# Recognizing a helical surface on a viral terminase

A surface that mixes exposed hydrocarbon with charged and polar groups sets a binder a double problem. It must cover the nonpolar patches closely while giving nearby polar groups partners that compensate for displaced water. Here the surface belongs to a terminase sequence from a viral metagenome, possibly a single domain, and the binder is a 93-residue miniprotein. Every complex described is a computer model, and every binding outcome is a prediction drawn from such models, not a measurement.

Target sequence: MTLNNLIEKLNCDVPNPTSLFNTDRDKYIELLKNQTSINDTYPSIVNIIGSDKFDMEGVKRLEYMVMMAEKVERNELKEHDASVAVGQVLVDDIVKPALANK

Starting binder: GVSEDSIEKSKEIIEQLYDLFTYDEPPSPGTEAELEELIDDLLDQLERERDSTDDPEIRDKYEDLIIYIKIIKVKFWNYLWKNDIRKLVKLLN

Predicted structure:
């Protein structure tokens, strides 16, 4: 699970970070924000995953996006190809259902 | 037609997204999370207003705007992938 791997890598001072994320997300996000290197650089994505509106659909979306970003970093996929794939999933999940109802 | 409040909120979101794409400086902390919330709140509002009218012409205009705002939501998440998620994954690897 690429999101779980991200949670573990963000865990500088958080004990059992995957367990805490799954059982008390608000507390995990609070502790993560206190890690200066991550919060200073990427405060918005941290706040988004801690939002009340961040649901299981958002989790699945973020997991896919993280997985694709890791493939680019491992040179398993070119950045352009990953960007197209991410964009297509976003369209399929967010826009296409609304078009089908029209 | 579509309520003036919904039209103004749509314009505000479009302006904020345009600013996000065109500035060389990083956005202030929380700006992206605020924009994400504004988009979802507007979609909820548009759906409620669409459902409160029986006029099919007005309902169609609401549906068109809802689709447009969902396209904006896709553009916003593409921006987050490129500028936040990619960079965070690179940092952590």
């Amino acid at each position: 699970m690429t999101l779980n791997n991200l949670i573990e890598k963000l865990n500088c001072d958080v004990p059992n970070p995957t367990s805490l994320f799954n059982t008390d997300r608000d507390k995990y996000i609070e502790l993560l924000k206190n890690q200066t290197s991550i919060n200073d650089t990427y405060p918005s994505i941290v706040n988004i995953i801690g939002s009340d509106k961040f649901d299981m659909e958002g989790v699945k979306r973020l997991e896919y996006m993280v997985m694709m970003a890791e493939k680019v970093e491992r040179n398993e996929l070119k950045e352009h190809d990953a960007s197209v794939a991410v964009g297509q999933v976003l369209v399929d999940d967010i826009v296409k259902p609304a078009l089908a109802n029209k | 037609g579509v309520s003036e409040d919904s039209i103004e909120k749509s314009k505000e979101i479009i302006e904020q997204l345009y600013d996000l794409f065109t500035y060389d400086e990083p956005p202030s902390p929380g700006t992206e999370a605020e924009l994400e919330e504004l988009i979802d709140d507007l979609l909820d509002q548009l759906e409620r207003e669409r459902d409160s009218t029986d006029d099919p012409e007005i309902r169609d205009k609401y549906e068109d705007l809802i689709i447009y705002i969902k396209i904006i939501k896709v553009k916003f998440w593409n921006y987050l992938w490129k500028n936040d998620i990619r960079k965070l994954v690179k940092l952590l690897n």

The binder's third helix lies along the target, with Val74, Trp77, Trp81 and Ile85 covering a nonpolar stretch that includes target Met65, Val86, Leu90 and Ile94. Its second helix meets target Pro43, Ser44, Asn47 and Lys53. Each variant is made from, and compared with, the current lead, initially this starting design.

## Tyr42 and the target's amino terminus

With E36Q+K87D, predicted affinity rises. In the binder's second helix, Glu36 has no persistent partner, while Gln36 grazes target Ile48. In the third, Lys87 rests against target Tyr42, and Asp87 keeps that contact while adding a hydrogen bond. Binder Ile85 and Leu92 lose touch with target Leu62 and Leu10, respectively. The new bond is a plausible source of the gain, although the pairing leaves the credit unassigned. This variant becomes the current lead.

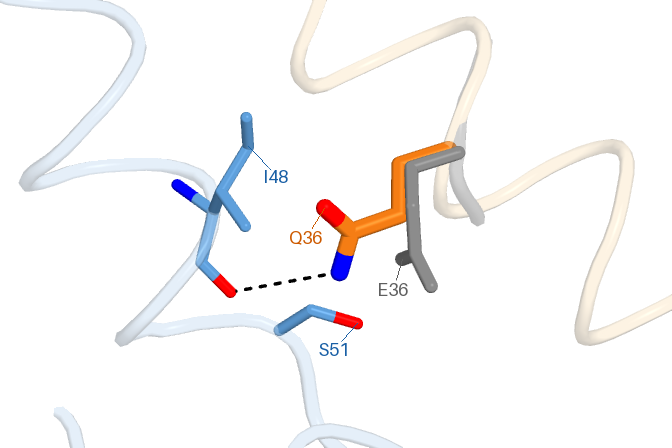
E36Q beside target Ile48 and Ser51, with the old side chain in gray, the new one in orange and target residues in blue. In every panel, a dashed line is a polar contact in that particular model; a bond that most other predictions lack is treated as absent in the text.

D84E+L92H gives a large predicted loss. Binder Asp84 lies against target Tyr42 and Ile45; the longer glutamate keeps Tyr42, leaves Ile45 and hydrogen-bonds to Ser44. Leu92, near the binder's end, has no stable contact in this lead, and histidine only brushes target Met1 and Ser37. Either replacement could be responsible.

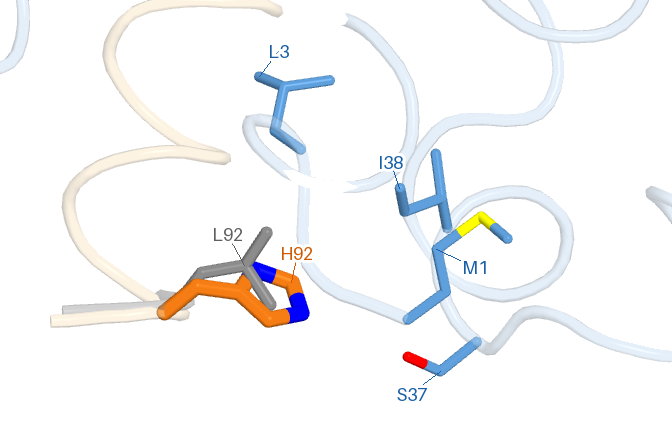
L92H with target Met1, Leu3, Ser37 and Ile38.

For L92V alone, predicted binding is weaker. Valine reaches target Thr2 where leucine has no regular partner, so the contacts do not explain the loss. Its β-branched side chain may suit the binder's helix less well.

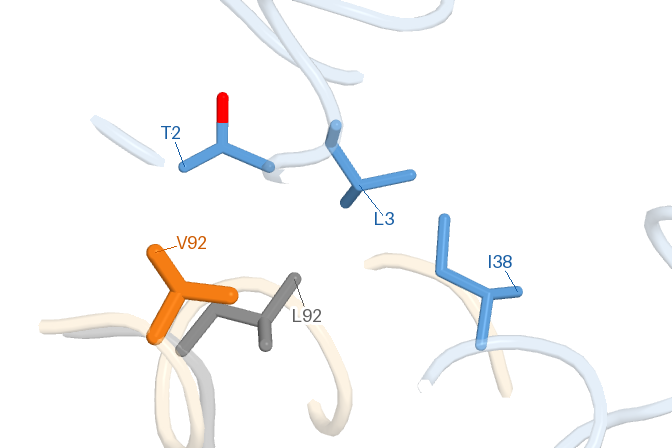
L92V with target Thr2, Leu3 and Ile38.

## Salt bridges and polar borders

R86K is predicted to impair binding. Binder Arg86 forms a salt bridge with target Glu79 and also touches Ala69. Lysine preserves the bridge but gives up Ala69, while binder Glu37 picks up target Ser51 elsewhere. Charge alone seems insufficient here, and arginine's reach and broad guanidinium group may fit better.

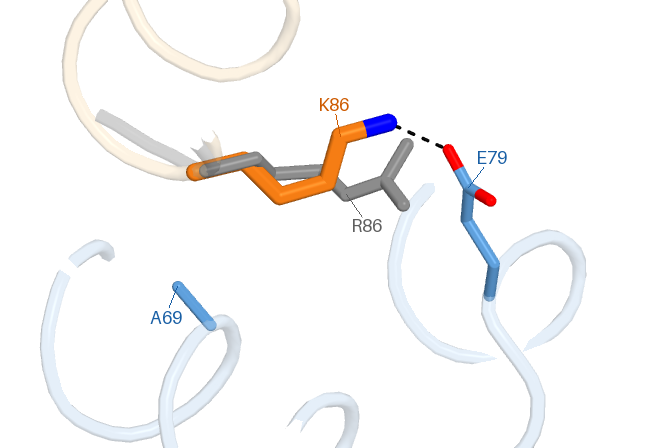
R86K with target Ala69 and Glu79.

Predicted affinity falls sharply with N83W+D87F. Binder Asn83 has no lasting target contact, whereas Asp87 hydrogen-bonds to target Tyr42, a bond that phenylalanine's side chain cannot make. The variant yields no reliable model of the complex, so the effects of added bulk and lost polarity remain unresolved.

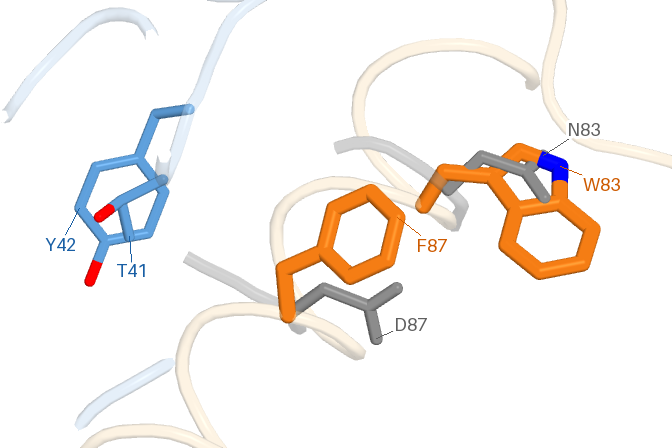
N83W+D87F with target Thr41 and Tyr42.

D44E+I67M also brings a large predicted loss. In the lead, binder Asp44 pairs with target Lys53, and Ile67 nestles against target Ala98, Leu99 and Lys102. The replacements preserve charge and hydrophobicity, respectively, but both add length and flexibility. The binder's placement becomes too uncertain to describe new contacts or blame either change.

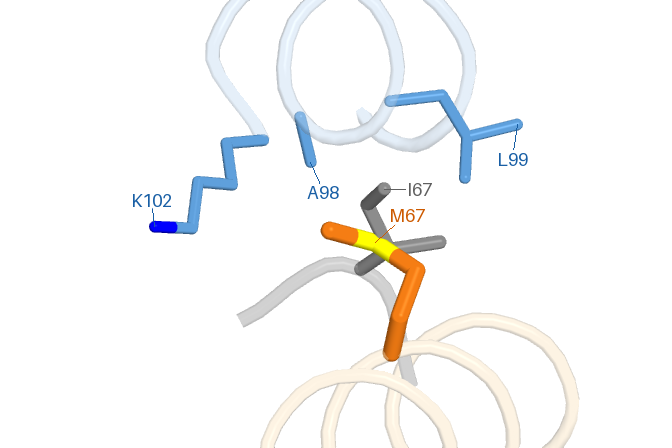
I67M with target Ala98, Leu99 and Lys102.

Shortening a second-helix acid, E32D, makes predicted binding weaker. Both glutamate and aspartate hydrogen-bond to target Ser44, and aspartate also presses against it. However, the bond between binder Asp87 and target Tyr42 disappears. The shorter side chain may hold Ser44 at the cost of disturbing the neighboring contact.

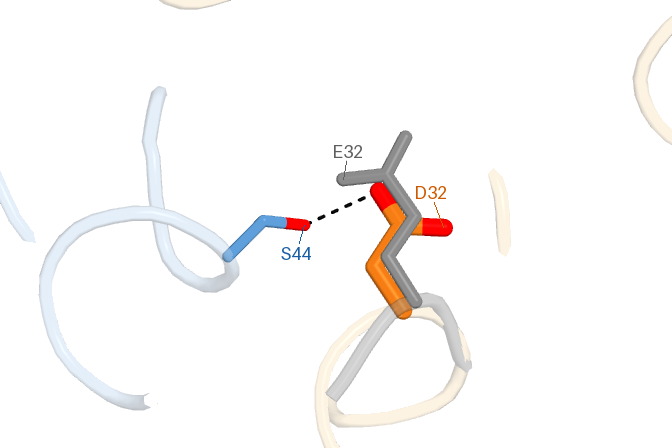
E32D with target Ser44.

## The nonpolar face and its flanks

With I67V+I85W, predicted affinity falls steeply. Valine trims the binder side chain that meets target Ala98, Leu99 and Lys102, while tryptophan greatly enlarges the one seated against target Ile45, Met65 and Val66. No dependable binding arrangement emerges. Crowding at position 85 is plausible, but so is poorer coverage at 67.

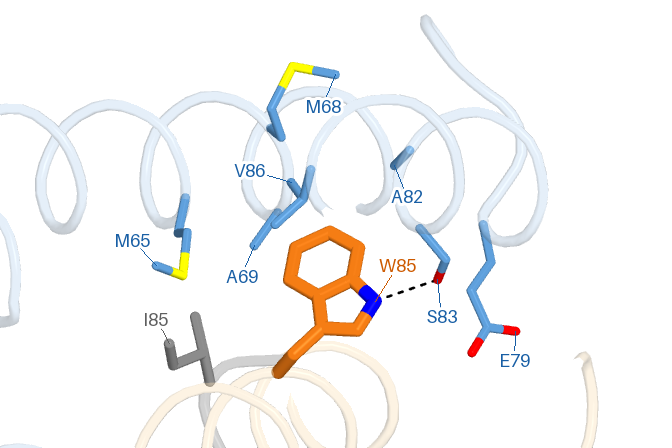
I85W with target Met65, Met68, Ala69, Glu79, Ala82, Ser83 and Val86.

V74F+F76L is predicted to impair binding severely. Binder Val74 touches target Leu90, Val91 and Ile94; phenylalanine adds Gly87 and Val95, and binder Trp77 gains Ile94. Neither residue at position 76 engages the target consistently. The wider contact does not account for the loss, which could reflect an oversized ring at 74 or altered packing within the binder at 76.

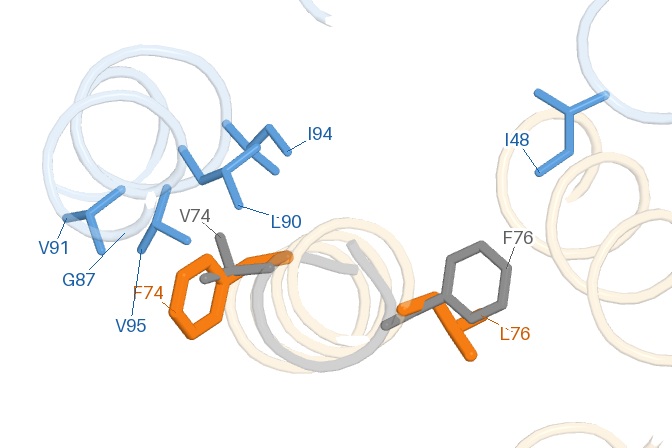
V74F+F76L with target Ile48, Gly87, Leu90, Val91, Ile94 and Val95.

A33M+K73Q leaves predicted binding essentially unchanged. Binder Ala33 only skims target Ser44 and Asn47, while methionine settles against Asn47. Meanwhile, the contact of binder Lys73 with target Ile94 becomes marginal with glutamine. The effects may cancel or both be small, and the current lead stays.

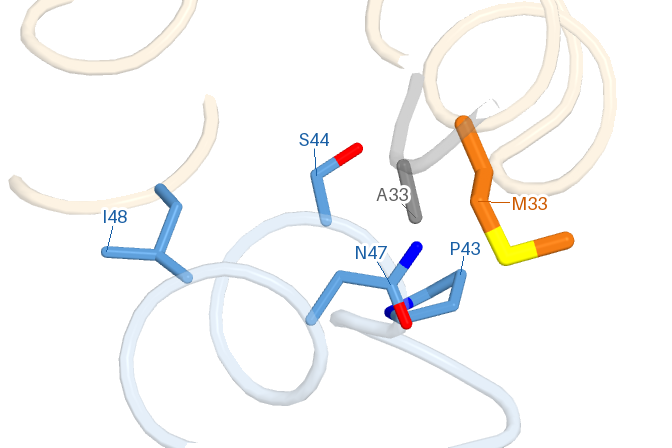
A33M with target Pro43, Ser44, Asn47 and Ile48.

A large predicted loss follows D64E+D84N. The first replacement lengthens the binder acid that pairs with target Lys102; the second neutralizes the aspartate beside target Tyr42 and Ile45. The modeled complex is too uncertain to show what either new side chain does.

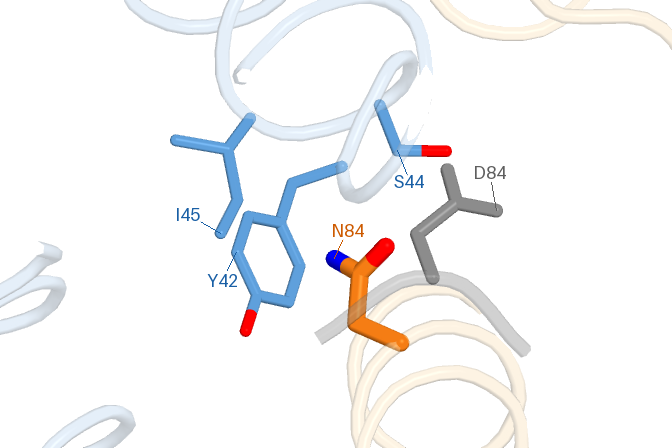
D84N with target Tyr42, Ser44 and Ile45.

N78V is predicted to improve binding. Binder Asn78 sits at the fringe of target Val86, Gly87 and Leu90, and valine makes similarly faint contact with the latter two. Nearby, binder Trp81 extends its contact to target Val72 and Glu79, although binder Glu32 loses its hydrogen bond to target Ser44. Removing a polar amide from a nonpolar neighborhood may lower the cost of shedding water and let Trp81 settle better. This variant becomes the current lead, carrying E36Q+K87D with it.

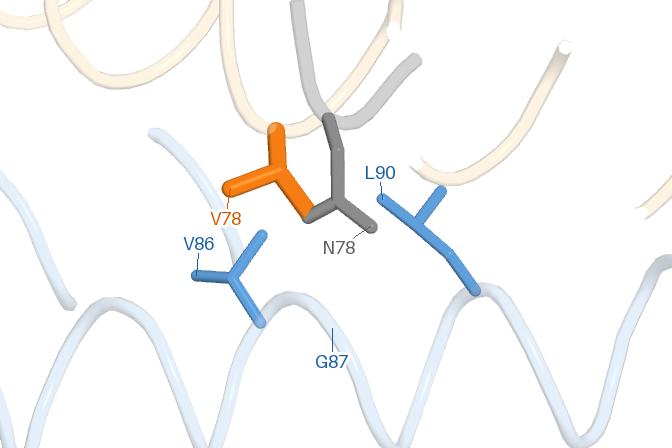
N78V with target Val86, Gly87 and Leu90.

## The Thr41 to Ile45 segment

With D87N, predicted binding is far weaker. The amide is close to aspartate in size, yet it loses both the hydrogen bond and the packing with target Tyr42, merely grazing Thr41. Binder Asp84 now touches Tyr42, but the second helix loosens: Pro29 leaves target Thr41, Ala33 leaves Pro43, and Gln36 loses its bond to the Ser44 backbone. This single replacement suggests that the carboxylate, a stronger hydrogen-bond acceptor, helps position the binder along the segment.

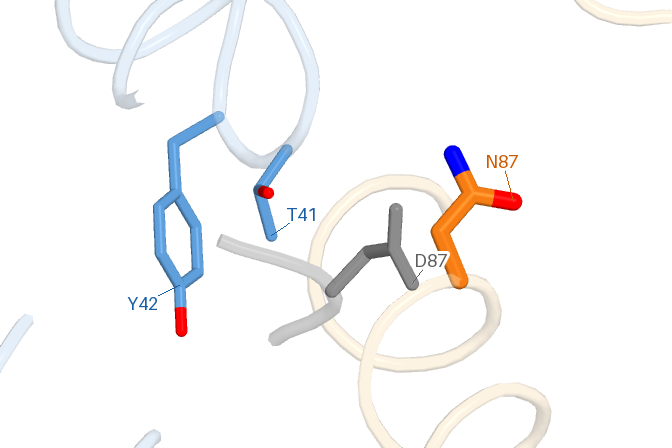
D87N with target Thr41 and Tyr42.

D84E+L88F produces a large predicted loss. Binder Asp84 touches target Ile45 in this lead; glutamate adds Tyr42 and Ser44, hydrogen-bonding to Ser44 and to the backbone of Ser44 and Ile45. Phe88 retains leucine's contacts with target Leu10, Tyr42 and Ile45 and adds Leu6, while binder Arg86 gains a salt bridge to target Glu73. Against these additions, binder Gln36 releases target Ser44 and Trp81 releases Val72.

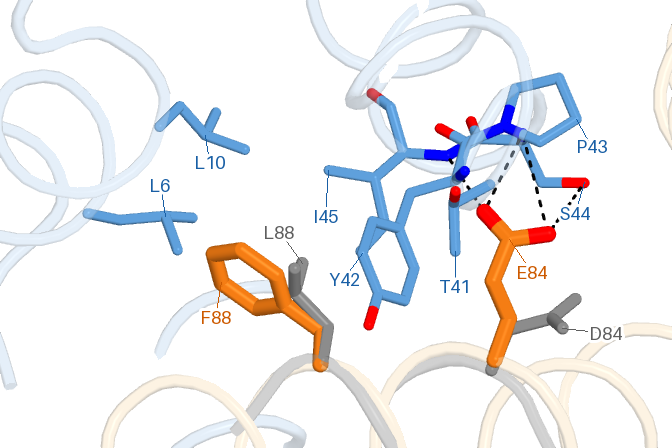
D84E+L88F with target Leu6, Leu10 and Thr41 through Ile45.

For D84E by itself, predicted affinity again falls sharply. Glutamate trades packing against target Ile45 for Tyr42 and Ser44, and hydrogen-bonds to Ser44 and the backbone of Ser44 and Ile45. Binder Pro29, Ala33 and Gln36 lose their respective links to target Thr41, Pro43 and the Ser44 backbone. The extra methylene apparently lets the acid intrude on the second helix's site. Since it suffices for a large loss, the paired variants say little about their other replacements.

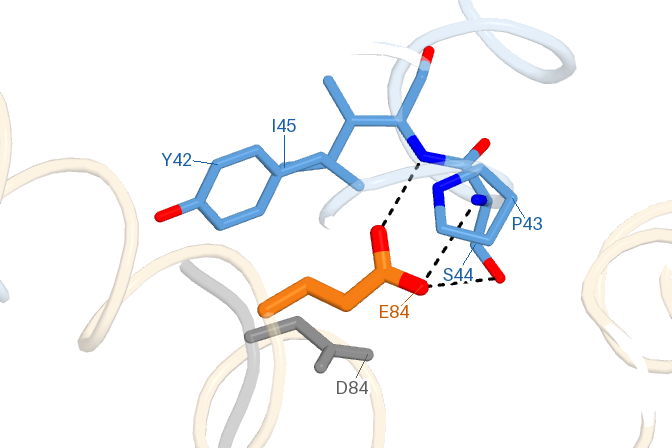
D84E with target Tyr42, Pro43, Ser44 and Ile45.

D84E+K90R is predicted to impair binding heavily. Binder Arg90 touches target Glu73 just as lysine does. Glu84 again leaves target Ile45 and bonds to Ser44, while binder Gln36 loses Ser44 and Pro29 loses Thr41. Arginine offers no evident rescue.

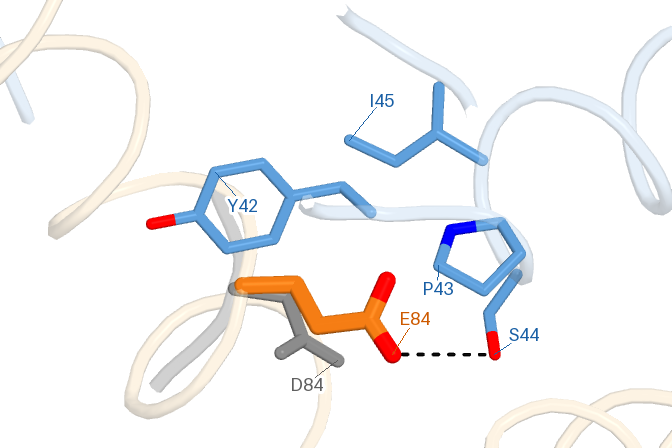
D84E with target Tyr42, Pro43, Ser44 and Ile45.

On the current lead, D84E+L92H gives much weaker predicted binding. Binder Leu92 here lies against target Lys9, whereas histidine only brushes Glu73. Glu84 moves from target Ile45 to Pro43 and Ser44, bonding to the latter, and binder Pro29, Ala33 and Gln36 again lose contacts along this segment. The pattern resembles that of D84E alone.

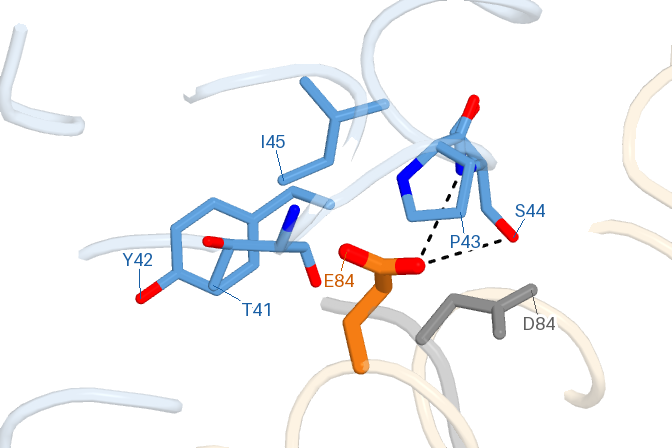
D84E with target Thr41 through Ile45.

## The interface as a whole

The best design overall is E36Q+N78V+K87D, with a confidently modeled interface and much stronger predicted binding than the start.

Final binder: GVSEDSIEKSKEIIEQLYDLFTYDEPPSPGTEAELQELIDDLLDQLERERDSTDDPEIRDKYEDLIIYIKIIKVKFWVYLWKNDIRDLVKLLN

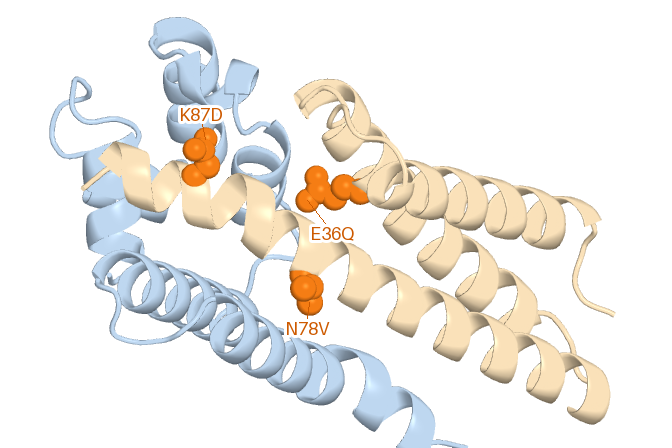
The whole final complex, with the target in pale blue, the binder in pale orange and side chains that differ from the start as orange spheres.

The predictions favor a continuous nonpolar face on the binder's third helix. Ile67, Ile71 and Val74 cover the target from Leu90 to Leu99; Trp77, Trp81 and Ile85 surround target Met65; and Leu88 meets target Leu10, Tyr42 and Ile45. These side chains are best retained, though several are untested individually. Valine is preferred to asparagine at 78, and leucine to valine at 92.

At the borders, the models favor aspartate at binder position 87 for target Tyr42, a short aspartate at 84, and arginine at 86 for target Glu79. They retain Gln36 against target Ser44 and Asn47, Asp44 opposite Lys53, and Asp60 and Asp64 opposite Lys102. The clearest changes to avoid are lengthening Asp84 and neutralizing Asp87, with shortening Glu32 also disfavored. Large aromatics at 74, 83, 85, 87 or 88 appear only in unfavorable pairs and merit caution. On this target, the predictions reward side chains that let both binder helices stay seated, and an added hydrogen bond is a poor bargain when it displaces neighboring contacts.